Q: The target is the YtkA-like domain-containing protein from Bacillaceae.

Target sequence: MMIKGAETMKKQWTMMVMICALFLLGACGQQKQQNENAAPQPIEAQLTVPETAAVNEEVTFTTKVTQGEETVEDADEVQYEVWQEGKKEDSEMIEAEKDKEGNYIAKKAFTQDGIYQVQVHVTARGLHTMPKQPVTIGQPTDTTTTP

Starting minibinder: DYLYRFMERLIRRFLRRYGHSGLSSGELLKILRRIVREAFEELGEEYDDAMDDLFDELFYRYYRRYRRRYRRQ

Predicted complex (target, then binder):
């Protein structure tokens, strides 16, 4: 006699947790219909971050947002998320400001050395994109990474 | 799978209830990540960086839809 209760009981427990949200099961599969025949061009975010910087050096994050060849200057929200590698739960959100060229910028000085990730979250024209780039903070004072 | 659908439902409910709270998308995302991480822990499921990236993608998929609906009011 074969009993598969352990895996089945885990799934039953998971289903019971989902049943607690049962009052929301209605149109849960109803996704926002996008017109596939008229889908807009994707937006692109060209994130620029220095490869390295010194501790306490002000670093500028710059993002150019485009749709096709058009520069998008009317993004609904642009935020930079910054975290030390491996510590994303402690990330910082920095709201971008638009410069006079229509780019979305933020500035930050890192107080601790390490490898950081910088990710820009762009919401614009009903679309989103979130590219990221690493930056290394805290190089030796007499060392530069120059080809 | 059921974790993916769980996350979808959680995001939609959270945004409907709190999406007009005056918080930025980043603030909302960080709050909801903590809730999802705790839920995965209670389910005995692992929550790694790949799952975190998937959650971020799902969050903003529904956030942009919520944002368009809210602006049209």
């Amino acid at each position: 006699m074969m009993i598969k209760g352990a895996e089945t009981m885990k799934k039953q427990w998971t289903m019971m947790v989902m049943i607690c949200a049962l009052f929301l099961l209605g149109a849960c599969g109803q996704q926002k219909q996008q017109n596939e025949n008229a889908a807009p061009q994707p937006i692109e975010a060209q994130l620029t971050v220095p490869e390295t910087a010194a501790v306490n050096e002000e670093v500028t994050f710059t993002t150019k947002v485009t749709q096709g060849e058009e520069t998008v200057e009317d993004a609904d929200e642009v935020q930079y998320e910054v975290w030390q590698e491996g510590k994303k739960e402690d990330s910082e959100m920095i709201e971008a400001e638009k410069d006079k060229e229509g780019n979305y910028i933020a500035k930050k000085a890192f107080t601790q050395d390490g490898i950081y990730q910088v990710q820009v979250h762009v919401t614009a024209r009903g679309l989103h994109t979130m590219p990221k780039q690493p930056v290394t903070i805290g190089q030796p004072t007499d060392t530069t990474t120059t080809p | 799978d059921y974790l993916y659908r769980f996350m979808e439902r959680l995001i939609r409910r959270f945004l409907r209830r709190y999406g007009h709270s005056g918080l930025s998308s980043g603030e909302l995302l960080k709050i909801l990540r903590r809730i999802v991480r705790e839920a995965f822990e209670e389910l005995g499921e692992e929550y790694d960086d790949a799952m975190d990236d998937l959650f971020d993608e799902l969050f903003y998929r529904y956030y942009r839809r919520y944002r368009r609906r809210y602006r049209r009011q």

A: Every structure and binding effect discussed here is computed, not measured.

Q: Tell me what the binder substitutions Y60W and R67I do to predicted affinity.

A: They lower it. In helix 3, W60 keeps the tyrosine's contacts with target H121 and H128 and adds M93, while position 67 goes from grazing target D76 to grazing E77. But the binder moves, and its residues 24 to 26 lose hydrogen bonds to target E77 and Q79, which may explain the decline.

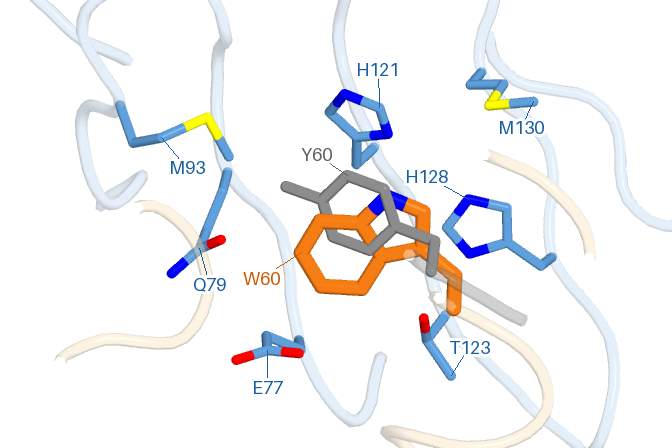
Y60W near target M93, H121 and H128, with the old side chain gray, the new one orange and target residues blue. Each close-up shows one of several predicted models, with close polar atoms joined by dashes; the text goes by what most predictions agree on, which may be fewer bonds.

Q: Is the predicted effect of S24R with R69W positive, negative or null?

A: Positive, so this variant becomes the current lead. In the loop before helix 2, S24 hydrogen-bonds to target Q79; the longer arginine lies against Q79 and forms a salt bridge with E95. In helix 3, W69 makes no lasting contact but removes a positive charge near target K32. Either change could outweigh losing the bonds from binder S25 to target Q79 and binder R71 to target D76.

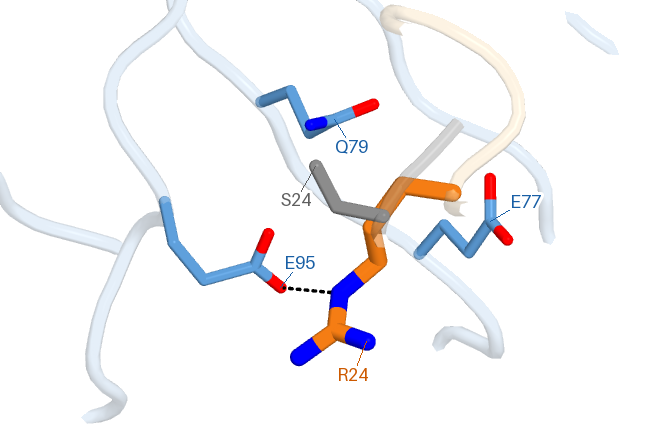
S24R beside target E77, Q79 and E95.

Q: Would Y60W alone make the binder bind any differently from the current lead?

A: Yes, much more weakly in the prediction. Both rings rest against target H121, H128 and M130, and tryptophan adds a hydrogen bond to H121. The binder repositions, but the contacts do not explain the loss.

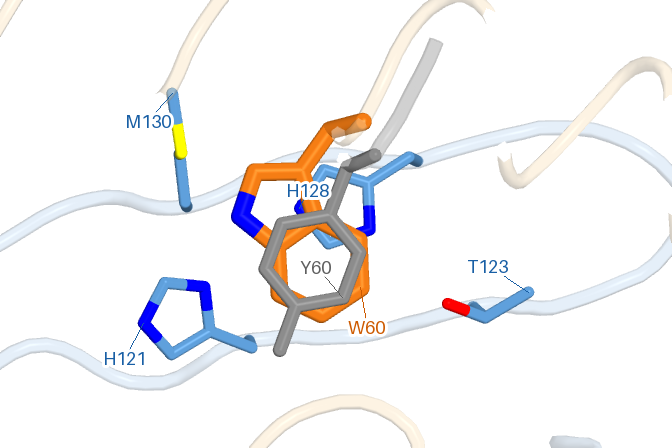
Y60W beside target H121, H128 and M130.

Q: Could you say whether R13E with L29Y is favourable?

A: No, it is predicted to be very unfavourable. In helix 1, position 13 loses a faint touch on target L25. In helix 2, L29 only brushes target M93 and H121, whereas tyrosine hydrogen-bonds to K88 and contacts H121 and M130. Its bulk may disturb its neighbours: binder R33 trades its salt bridge with target E81 for one with E89, and binder D52 leaves target K88.

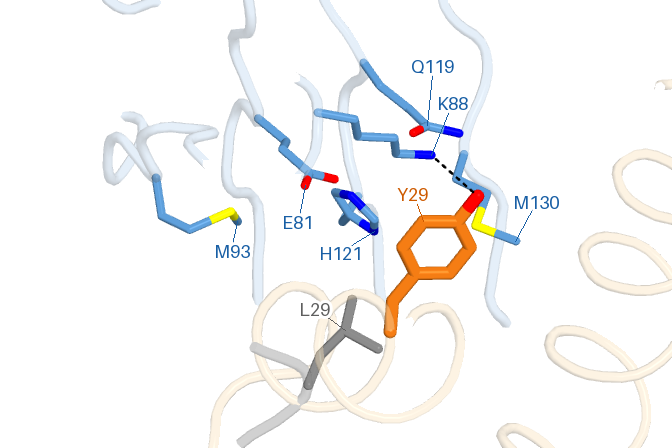
L29Y among target E81, K88, H121 and M130.

Q: What do R9W and G26S do to predicted affinity?

A: They lower it sharply. Position 9, in helix 1, loses contact with target L22. In helix 2, G26 bonds through its backbone to target Q79; serine also bonds to Q79 and touches M93. However, the binder shifts and its Y63 loses a hydrogen bond to target E77. Even a small side chain may crowd position 26, though R9W could share the blame.

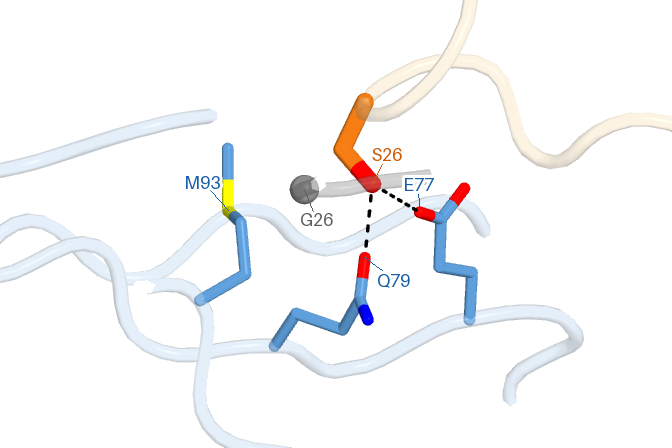
G26S beside target E77, Q79 and M93.

Q: Is the computed effect of K30L positive, negative or null?

A: Positive, and the substitution is carried forward. This helix 2 lysine touches target M93 and hydrogen-bonds to the backbone of S91. Leucine gives up the bond and keeps the M93 contact, suggesting that a nonpolar partner suits the methionine better than a charged one.

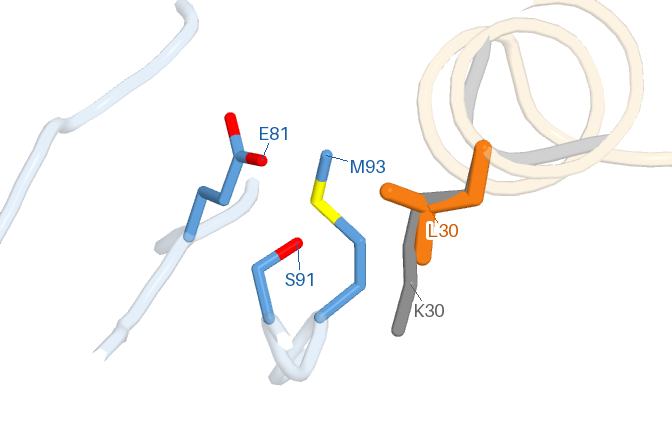
K30L near target S91 and M93, with the old binder laid onto the new pose.

Q: Would D52F change how the current lead binds?

A: Yes, it is predicted to bind more weakly. In helix 3, D52 sits against target K88. Phenylalanine touches both K88 and E89, and binder R37 gains a salt bridge with that glutamate. Still, an uncharged ring probably complements the lysine less well than an acid does.

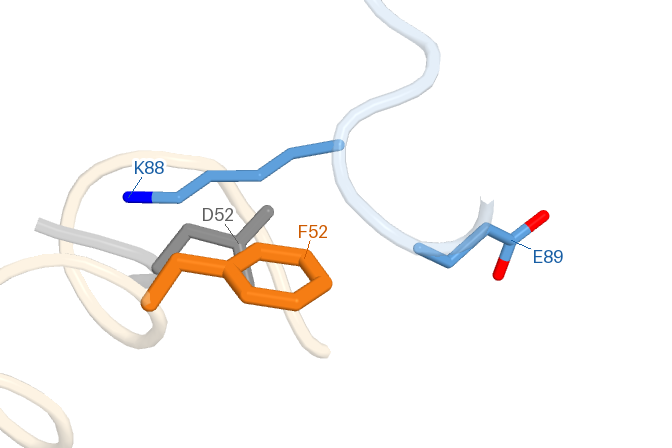
D52F beside target K88 and E89.

Q: Is Y63G a favourable change?

A: No, the prediction is far worse, with no reliable binding arrangement. In helix 3, Y63 leans on target E77 and hydrogen-bonds to it. Glycine has no side chain to do either, and its flexibility may also loosen the helix.

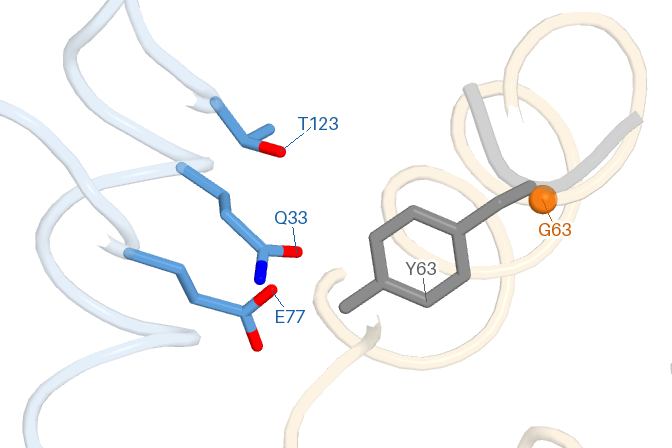
Y63G near target E77 and T123, laid onto the earlier design's pose.

Q: Tell me what H20R, R24S, D53Y and Y60N do to predicted affinity.

A: They reduce it greatly, and the binder cannot be placed with confidence. Loop residue H20 has no stable contact to lose. The other substitutions remove the charges that pair binder R24 with target E95 and helix 3's D53 with target K88, plus the ring against target H121 and H128. Any of these losses could matter.

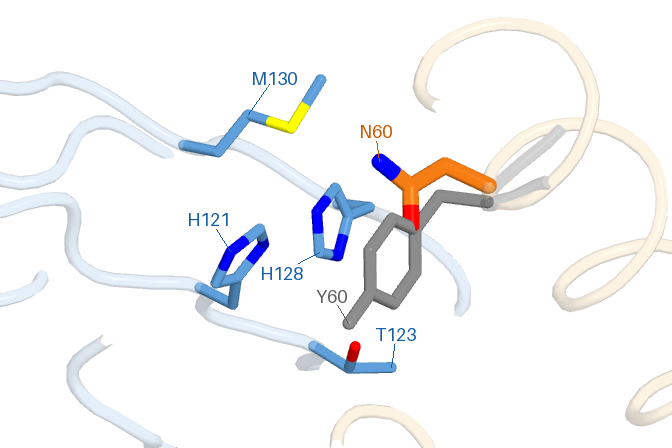
Y60N near target H121 and H128, laid onto the earlier design's pose.

Q: Are S21N, R24Y, L29F and R34L together positive, negative or null?

A: Strongly negative in the model, which yields no trustworthy complex. Loop residue S21 has no regular partner, and helix 2's R34 just grazes target E89. The likelier problems are that Y24 cannot form arginine's salt bridge with target E95, and that F29 adds bulk near target E81, M93 and H121.

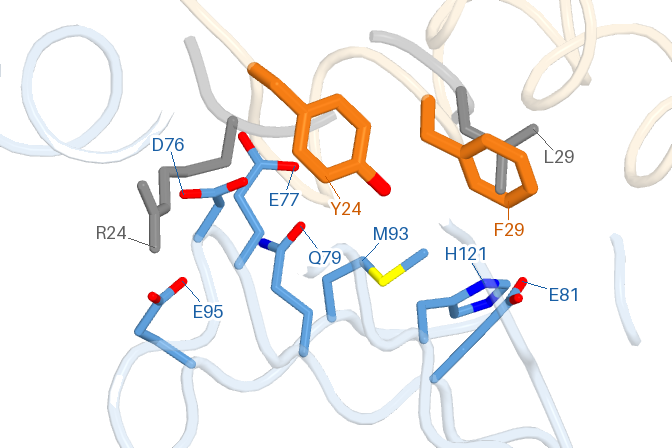
R24Y and L29F near target E77, M93 and E95, laid onto the earlier design's pose.

Q: Would L54E with Y60W alter binding?

A: Yes, predicted binding is much weaker. Neither residue at position 54 holds on to the target, but replacing leucine with a charge may destabilize helix 3. W60 adds hydrogen bonds to target H121 and H128 and touches M130, while binder E27 loses its bond to target Q79 and binder R64 slips off target H128.

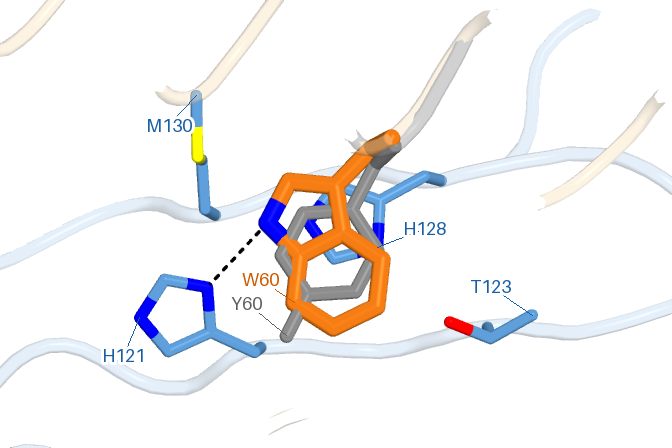
Y60W near target H121, H128 and M130, with the old binder laid onto the new pose.

Q: Could you say whether S25M, L29K, R64H and R67K are favourable together?

A: No, they are predicted to be highly unfavourable, leaving the complex uncertain. In helix 2, methionine lacks the hydroxyl that bonds S25 to target E77, and K29 brings a charge near target M93. In helix 3, the shorter replacements may not reproduce R64's bond to the target's G126 backbone or R67's salt bridge with target D76. No single cause can be isolated.

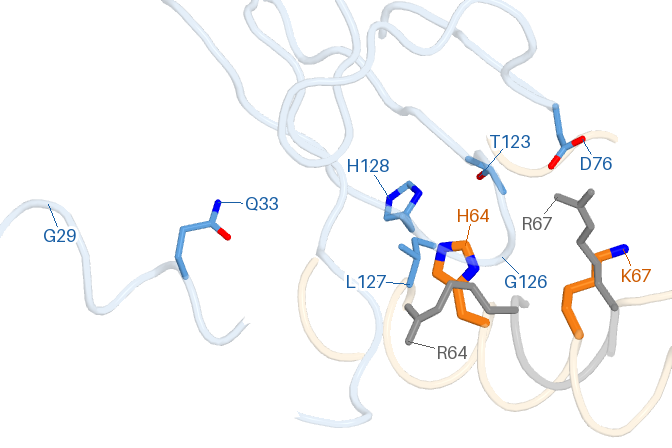
R64H and R67K near target D76, G126, L127 and H128.

Q: What do R34I, Y63P, R64K and R68Y do to predicted affinity?

A: They lower it steeply, and no dependable arrangement emerges. Binder R34 and helix 3's R68 only skim target E89 and G126, respectively. Proline removes Y63's hydrogen bond to target E77 and probably kinks helix 3, while K64 may not match arginine's fit along target G126 to H128.

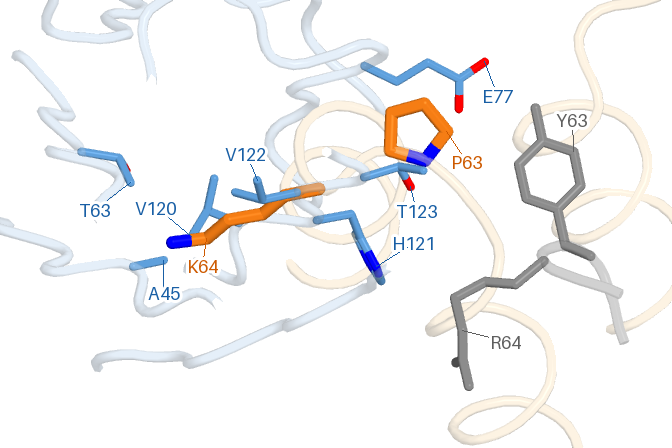
Y63P and R64K near target E77, H121 and T123, laid onto the earlier design's pose.

Q: Is the predicted effect of D1S, R17K, D56Y and Y60W positive, negative or null?

A: Positive, making this the current lead. Position 1, at the chain's start, and position 17, in helix 1, have no persistent target contact. In helix 3, D56 pairs with target K88 but sits near the like-charged E81. Tyrosine replaces that repulsion with a hydrogen bond and spreads across target K88, H121 and M130, while binder D52 forms a salt bridge with that lysine. W60 stays against target H121 and H128. Since Y60W alone hurt an earlier lead, D56Y is the plausible driver, though it is never tested separately.

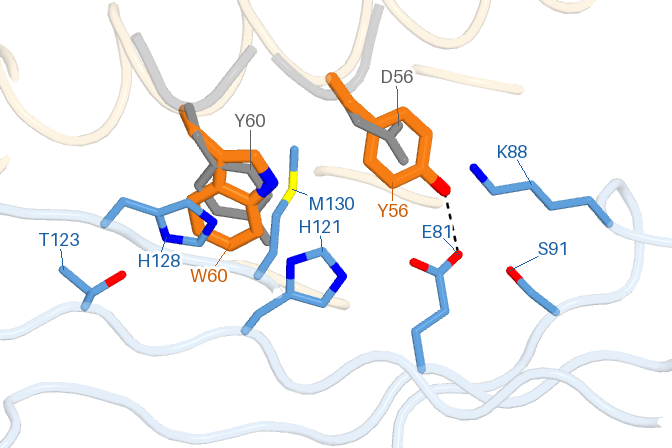
D56Y and Y60W beside target E81, K88, H121, H128 and M130.

Q: Would R24S, Y56W, W60D and R67K make the binder bind any differently?

A: Yes, far more weakly by prediction, without a credible placement. Serine cannot make R24's salt bridges with target E77 and E95, W56 lacks the hydroxyl that suits target E81, and D60 removes the ring against target H121 and H128. K67 at least keeps the charge that pairs R67 with target E77.

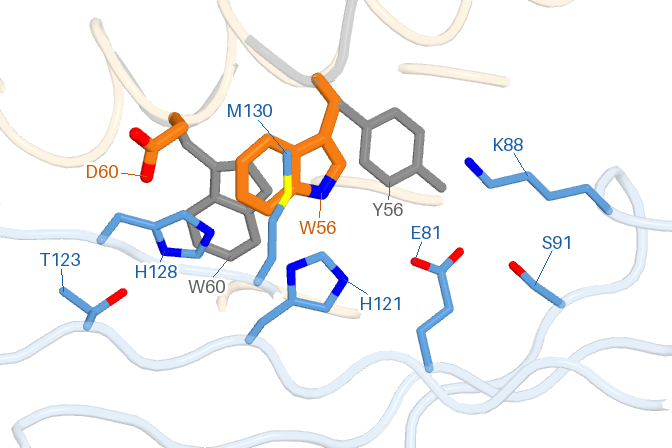
Y56W and W60D near target E81, H121 and H128, laid onto the earlier design's pose.

Q: Is G26Y with R64V favourable?

A: No, it is predicted to be unfavourable. Y26 lies against target Q79 and M93 but loses glycine's backbone bond to Q79. V64 still touches target L127 and H128 but loses arginine's bond to the G126 backbone. Nonpolar contact apparently fails to compensate for the lost hydrogen bonds.

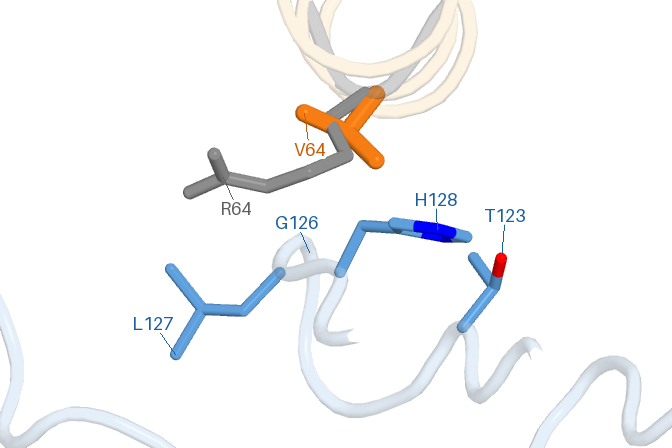
R64V near target G126, L127 and H128, with the old binder laid onto the new pose.

Q: Tell me what R33F does to predicted affinity.

A: It lowers it greatly, leaving the binding arrangement unresolved. From helix 2, R33 forms a salt bridge with target E81 and hydrogen-bonds to S91 and the K88 backbone. Phenylalanine can do none of this, which probably removes an anchor.

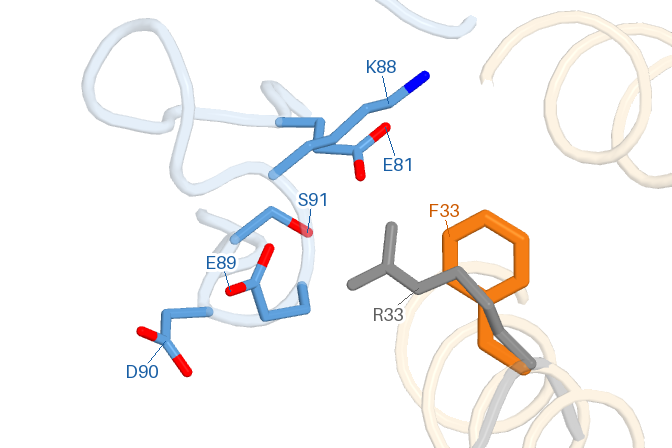
R33F near target E81, K88 and S91, laid onto the earlier design's pose.

Q: Which design is best overall?

A: The one carrying D1S, R17K, S24R, K30L, D56Y, Y60W and R69W. It is predicted to bind far better than the start, with a confidently modelled interface.

Final sequence: SYLYRFMERLIRRFLRKYGHSGLRSGELLLILRRIVREAFEELGEEYDDAMDDLFYELFWRYYRRYRRWYRRQ

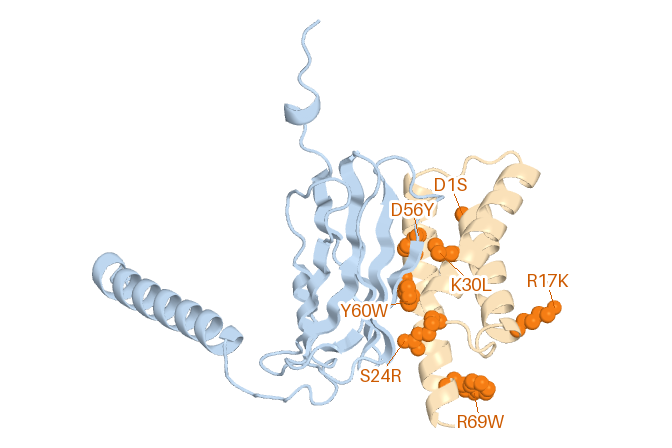
The final complex, with the target pale blue, the binder pale orange and changed side chains as orange spheres.

Q: What does this target want from a binder?

A: The predictions favour polar partners for its acidic strands. Binder R33 pairs with target E81, and binder Y63 bonds to target E77; replacing either alone is very costly. Arginines at binder positions 24, 67 and 71 meet target E95, E77 and D76, while binder S25, G26 and E27 hydrogen-bond to target E77 and Q79.

They also favour leucine at binder position 30 against target M93, and aspartate at 52 beside target K88. With less direct evidence, they support tyrosine at 56 by target E81 and M130, an aromatic ring at 60 against target H121 and H128, and arginine at 64 reaching target G126.

Avoid glycine or proline at 63, and uncharged rings at 33 or 52. Enlarging 26 or 29 also looks risky, although those substitutions always come with others. Tryptophan at 60 is no improvement by itself, and shows that extra contacts need not mean stronger predicted binding.